Side-chain changes in a nanobody against a putative sterol carrier protein

A phenylalanine in a helix, with a methionine beside it and glycine-rich loops nearby, marks this site on a putative sterol carrier protein from Bacillota. All structures and binding effects described here are computed, and none has been tested by experiment.

Target sequence: MSARDELQELVEKMNANPQHIASEKDRIYQINLEESGPLQIVFKAGQVQVVEGAAPDAEVTLIMNEKNFSKMLKDKLNTTMAFMTGGLKVEGKMGLALKLQEIVKLYQ

Starting nanobody: QWQLVESGGGLVQAGGSLRLSCTASGRTSGIYLDGWYRQTAGNEREWVAFINLAGRTNYADSVKGRFTISRDNAKNTVYLQMNSLKPEDTAVYYCARSVLDLDTLYVRTYWGQGTPVTVSS

Computed backbone of the complex, before any changes:
């Protein structure tokens, strides 16, 4: 199962039971996968969707390989350690990477 | 204000070697990670290698075993030793420093101007 498939499954869970995302601000998380290119995780009006491509207005960009993205989606990536060891590259508001991780944790 | 300055690029035959240098001209406070990227015409910058403050390294699969990143803290300089060069290594090479601001938790990447490397067959 690809990391993109894992993301779609997680997004379906979130939208089916949106109690943990209902109060989230509208926000775009730019994800650049080293093997397969950019995607966006878009939170809007208490729902979430995956959009292909880059978002120039994203408040945070996360760059990682697909193995590490799969770990992140399963709440098995230590975000701070991955940044410190280069397994996760970040531009912008690092606190948002931590917030995304907390949301993911609630749907495990 | 400070900046990153690359040097060491040039023309080399396939199978040859080059050593790139990147010197930061001023102080950088906080936590930072240094790396090398490369870019060919019409493409996005591609990550090549990085080194953190503790000296731990990582490499893109395309360069593992051929390239080595290192740092001389006394000279505030990061190196990229490129061995067994191939024509597909031809690119403009950029050094980069990603700095985490501990007060804001914002990460910003600073880039050098780039140094061209051409590998002829």
């Amino acid at each position: 199962m690809s990391a993109r498939d894992e993301l779609q499954e997680l997004v379906e869970k979130m939208n089916a039971n949106p109690q943990h995302i209902a109060s989230e601000k509208d926000r775009i998380y730019q994800i650049n996968l080293e093997e397969s290119g950019p995607l966006q995780i878009v939170f809007k009006a208490g729902q979430v969707q995956v959009v292909e491509g880059a978002a120039p207005d994203a408040e945070v960009t996360l760059i990682m390989n697909e193995k590490n993205f799969s770990k992140m989606l399963k709440d098995k990536l230590n975000t701070t350690m991955a940044f410190m060891t280069g397994g996760l590259k970040v531009e912008g508001k690092m606190g948002l990477a931590l917030k995304l991780q907390e949301i993911v944790k609630l749907y495990q | 204000q400070w900046q990153l300055v690359e040097s060491g690029g040039g023309l080399v035959q396939a199978g040859g070697s080059l050593r790139l240098s990147c010197t930061a001209s001023g102080r950088t406070s906080g936590i930072y990670l240094d790396g090398w990227y490369r870019q060919t015409a019409g493409n996005e910058r591609e990550w090549v290698a990085f080194i953190n403050l503790a000296g731990r390294t990582n490499y893109a699969d395309s360069v593992k075993g051929r390239f080595t990143i290192s740092r001389d803290n006394a000279k505030n300089t990061v190196y990229l030793q490129m061995n067994s060069l191939k024509p597909e290594d031809t690119a403009v090479y950029y050094c980069a420093r990603s700095v985490l601001d501990l007060d804001t938790l914002y990460v910003r990447t600073y880039w050098g101007q780039g140094t061209p490397v051409t590998v002829s067959s």

Residues are numbered sequentially along each chain, rather than by an antibody scheme. Every change is made in the nanobody, whose binding loops are CDR1, CDR2 and CDR3. Each variant is built from and compared with the current lead, the best design so far. The starting design cannot be placed reliably on the target, so its contacts are unknown.

Variant 1. The changes are T to S at position 28 in CDR1 and N to L at position 58 in CDR2. Computed binding goes down, and both are discarded. The complex remains too uncertain to suggest why.

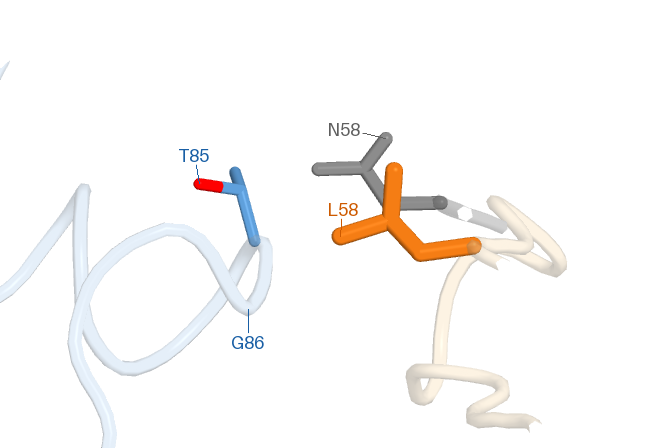
The change from N (gray) to L (orange) at position 58 is shown with target T85 and G86 (blue). The close-ups each come from a single predicted structure, whose polar contacts are dashed; the text follows the consensus of the predictions, so the two can differ.

Variant 2. CDR3 receives two ring-bearing side chains, through L to H at position 105 and R to Y at position 108. The calculation disfavors the pair, again without a dependable binding geometry.

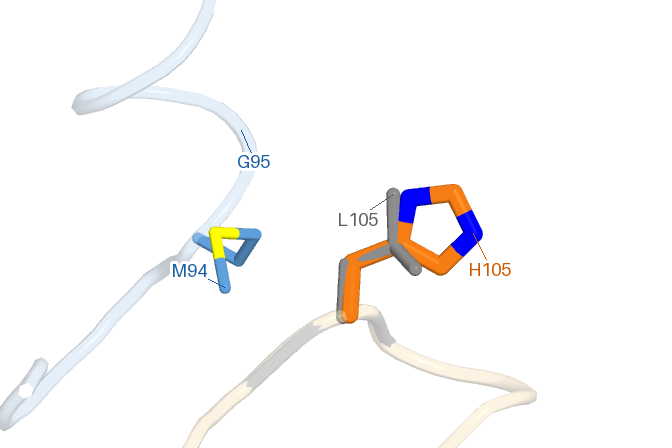
L to H at position 105 is shown with target M94 and G95.

Variant 3. L to M at position 33 in CDR1 accompanies V to R at position 107 in CDR3, which adds a positive charge. Predicted affinity falls, and there are no reliable contacts to implicate either change.

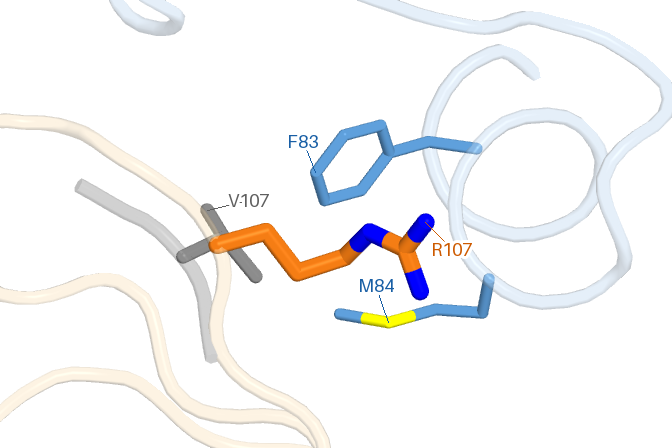
V to R at position 107 appears with target F83 and M84, the old binder superimposed on the new pose.

Variant 4. I to Y at position 31 adds an aromatic ring to CDR1, while F to S at position 50 removes one from CDR2. By the model, this variant is less likely to bind, and its placement stays unresolved.

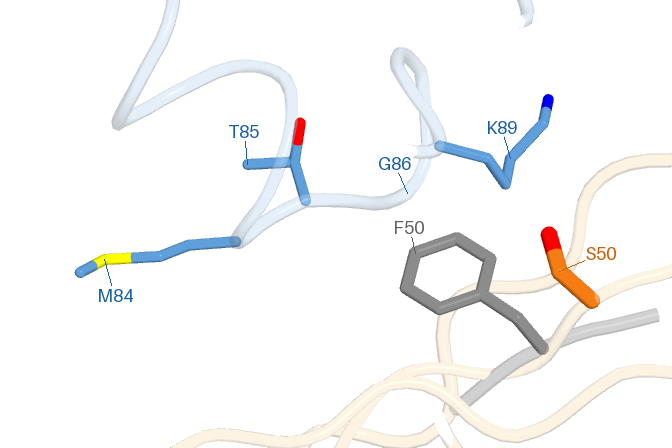
F to S at position 50 appears with target M84, T85, G86 and K89.

Variant 5. Two leucines are replaced: L to F at position 33 and L to K at position 100 in CDR3. The combination is predicted to be damaging, with no trustworthy structure to explain it. The starting design remains the current lead.

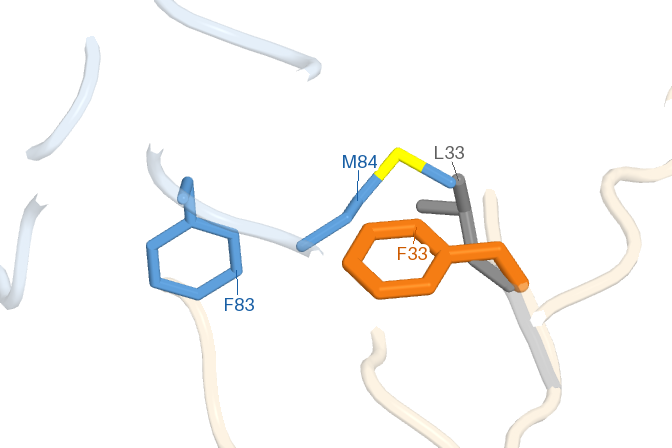
L to F at position 33 appears with target F83 and M84, the old binder superimposed on the new pose.

Variant 6. CDR1 takes I to L at position 31 and L to T at position 33. Predicted affinity rises, and both changes are kept. The nanobody now adopts a well-defined position, with its L31 and T33 against target M84. The reshaped loop may accommodate that methionine better, although the two contributions cannot be separated.

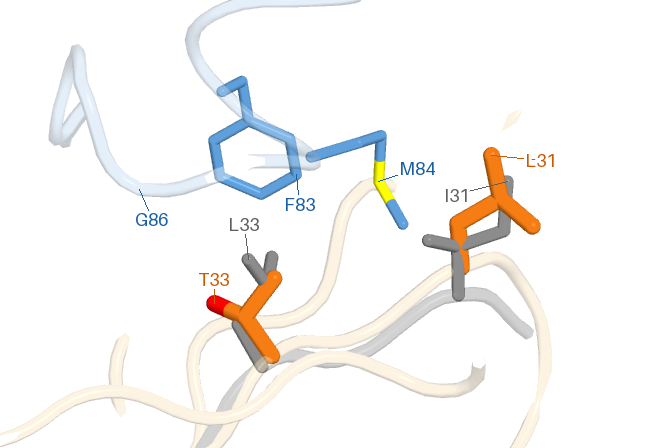
I to L at position 31 and L to T at position 33 appear with target F83, M84 and G86.

Variant 7. F to Y at position 50 adds a hydroxyl to a ring that rests on target M84, T85 and G86. Computed binding goes down sharply, so F50 stays. The variant has no reliable placement, perhaps because this patch offers the hydroxyl neither room nor a hydrogen-bond partner.

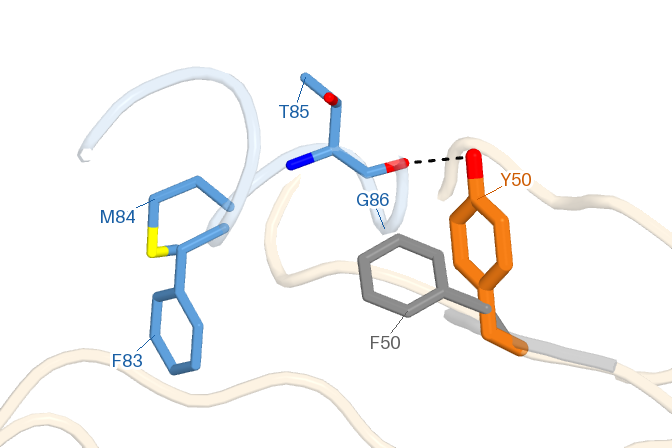
F to Y at position 50 is shown with target F83 through G86.

Variant 8. V to I at position 107 is paired with R to Y at position 108. The valine nestles against target F83, V90 and M94 and shares a backbone hydrogen bond with G92, while the arginine only grazes target E91. The calculation strongly disfavors the pair, and it is dropped. The binding geometry becomes uncertain. Isoleucine may overfill a snug space, but the tyrosine could also be responsible.

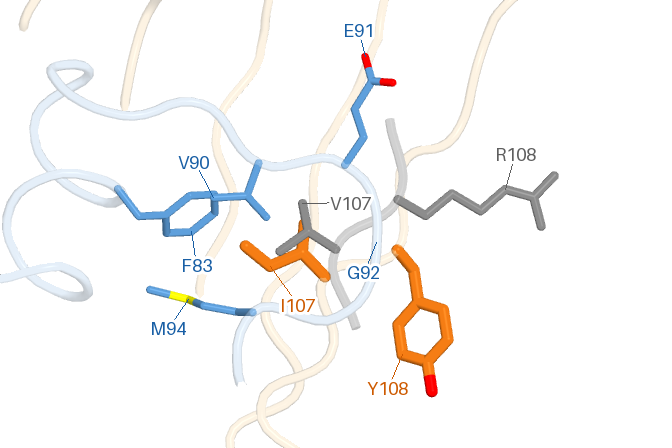
V to I at position 107 and R to Y at position 108 appear with target F83, V90, E91, G92 and M94.

Variant 9. N to L at position 58 replaces an asparagine that has no steady target contact. The change is predicted to be advantageous and joins the current lead. Leucine lies against target G86, whose lack of a side chain probably lets a nonpolar group approach the backbone. Variant 1 included the same change, but alongside another and before CDR1 acquired L31 and T33, so context appears to matter.

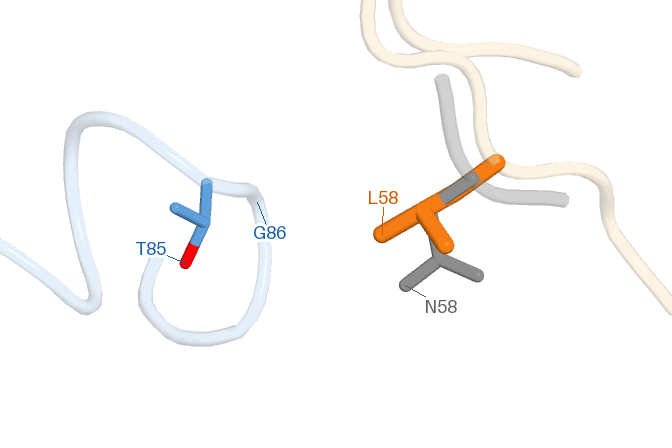
N to L at position 58 is shown with target T85 and G86.

Variant 10. T to E at position 104 puts a negative charge on a CDR3 residue with no persistent target contact. Computed binding goes up, and E104 is carried forward. The glutamate makes no steady contact either, so the interface does not explain the gain.

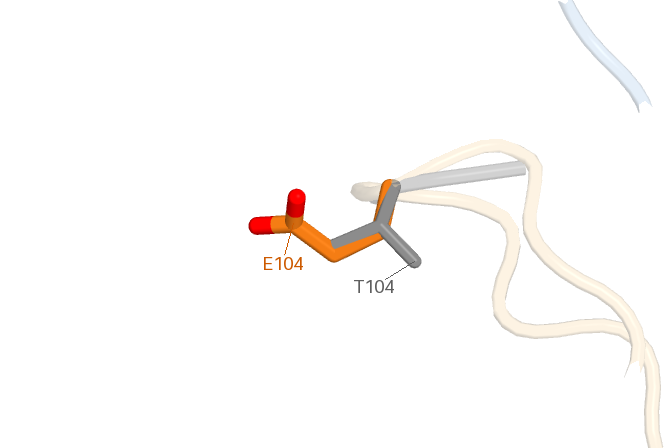
T to E at position 104 is shown with no target residue near enough to draw.

Variant 11. L to T at position 58 shortens the side chain that covers target G86 and makes it more polar. Predicted affinity falls, and leucine stays. Threonine holds no steady contact, supporting the idea that reaching the glycine is useful.

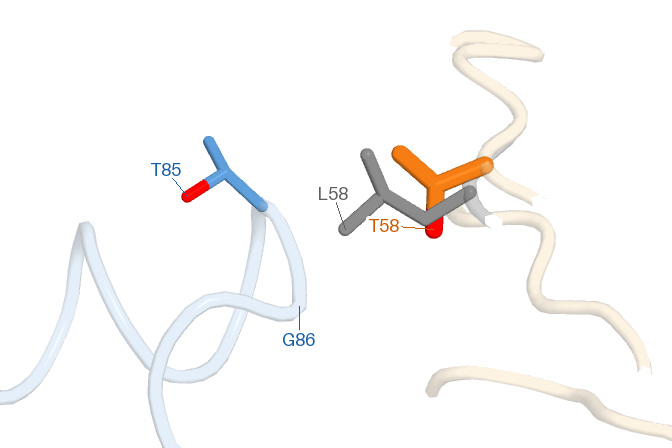
L to T at position 58 is shown with target T85 and G86.

Variant 12. V to H at position 107 alters the residue seated among target F83, V90 and M94. By the model, the variant is far less likely to bind, and valine is retained. No dependable complex emerges. Because this change stands alone, it suggests that a larger, polar ring fits poorly among these nonpolar side chains.

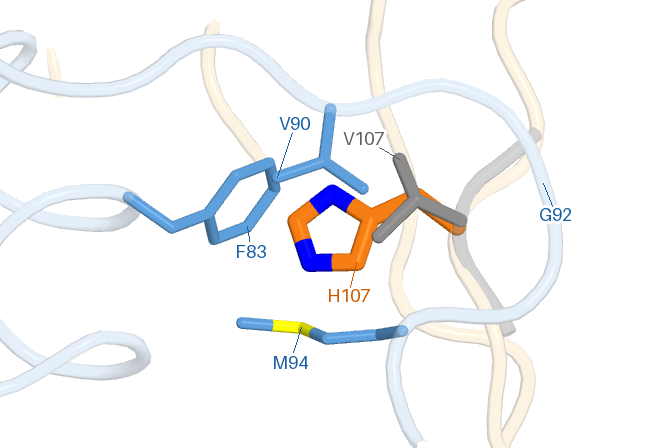
V to H at position 107 appears with target F83, V90, G92 and M94, the variant superimposed on the earlier pose.

Variant 13. R to I at position 56 in CDR2 comes with L to Y at position 100. The arginine touches target T85 and hydrogen-bonds to its backbone, while the leucine meets target F83 and M94. The calculation favors this variant, which becomes the current lead. Isoleucine only brushes T85, whereas tyrosine keeps both of leucine's partners and adds target T80. Broader aromatic packing may outweigh the lost hydrogen bond, though neither change is tested alone.

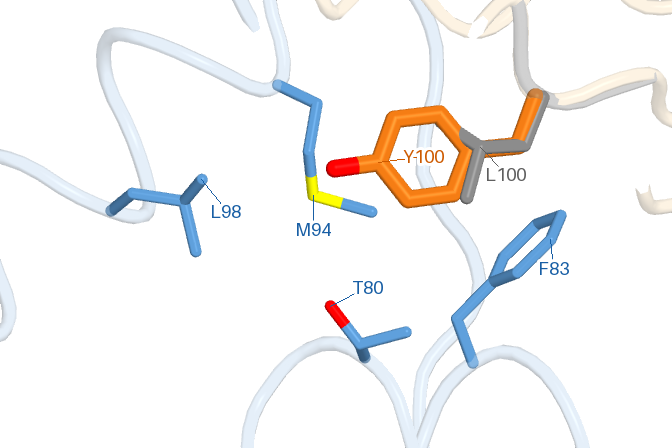
L to Y at position 100 is shown with target T80, F83, M94 and L98.

Variant 14. Y to S at position 100 removes the ring spanning target T80, F83 and M94, and R to K at position 108 alters a glancing contact with target E91. The pair is predicted to be severely damaging and is set aside. The nanobody's placement becomes unreliable. Loss of the ring is the likelier cause, since lysine preserves the charge, but both changes remain suspect.

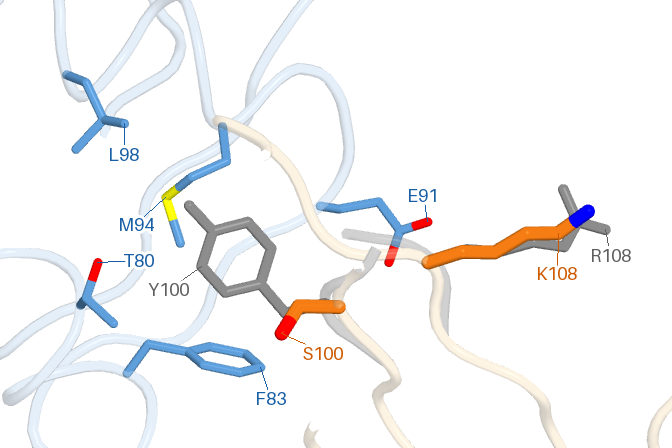
Y to S at position 100 and R to K at position 108 appear with target T80, F83, E91 and M94, the variant superimposed on the earlier pose.

Variant 15. Y to L at position 100 replaces the same ring, together with L to M at position 105. The nanobody's L105 rests on target G95 and forms backbone hydrogen bonds with M94 and G95. Computed binding goes down, and neither change is kept. Methionine preserves those bonds but shifts its packing to target M94, while leucine at 100 loses target T80. Either difference could contribute.

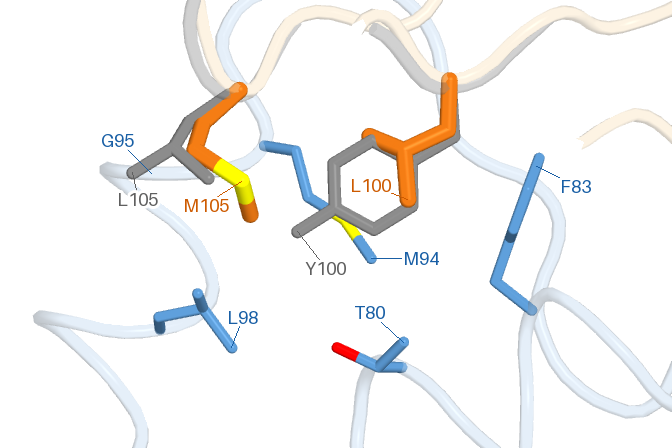
Y to L at position 100 and L to M at position 105 appear with target T80, F83, M94 and G95.

Variant 16. L to F at position 58 enlarges the side chain lying on target G86. Predicted affinity falls steeply, so leucine remains. Phenylalanine contacts target T85 instead, suggesting that its rigid ring cannot settle where leucine does.

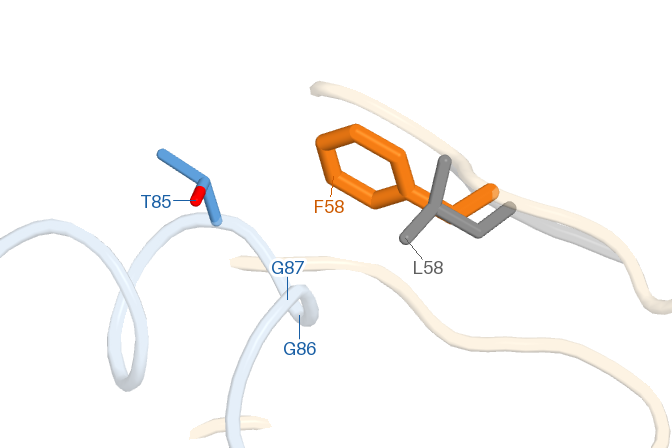
L to F at position 58 is shown with target T85, G86 and G87.

The best design is variant 13, whose predicted binding is far better than that of the start. It carries L31, T33, I56, L58, Y100 and E104, and its interface is modeled with confidence.

Final nanobody: QWQLVESGGGLVQAGGSLRLSCTASGRTSGLYTDGWYRQTAGNEREWVAFINLAGITLYADSVKGRFTISRDNAKNTVYLQMNSLKPEDTAVYYCARSVYDLDELYVRTYWGQGTPVTVSS

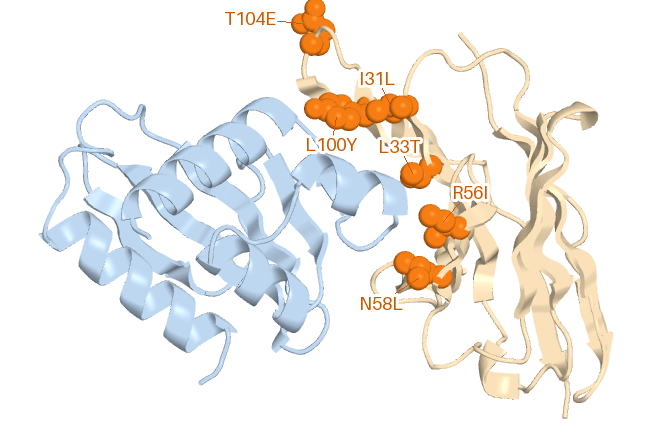
The final complex shows the target in pale blue and the nanobody in pale orange, with side chains that differ from the start as orange spheres.

The predictions favor a binder whose CDR3 covers target F83 and M94, with a compact nonpolar valine at 107 and a broad tyrosine at 100 that also reaches target T80. Backbone hydrogen bonds from the binder's L105 and V107 align this loop with target G92, M94 and G95. Around it, the binder's S98 meets target F83, its Y106 lies on target G92 and K93, and its T109 hydrogen-bonds to target E91, although no variant tests these three.

Along target M84 to G86, the favored binder residues are L31 and T33 together, phenylalanine at 50 and a medium-sized aliphatic leucine at 58. The binder's N52 also hydrogen-bonds to the backbone of target M84, and its framework W47 rests on target K89. Glutamate is preferred at 104 for no evident structural reason. The calculations argue against histidine at 107, an added hydroxyl at 50, and either a short polar residue or an aromatic ring at 58. Paired changes also caution against shrinking Y100 or replacing R108 in the binder.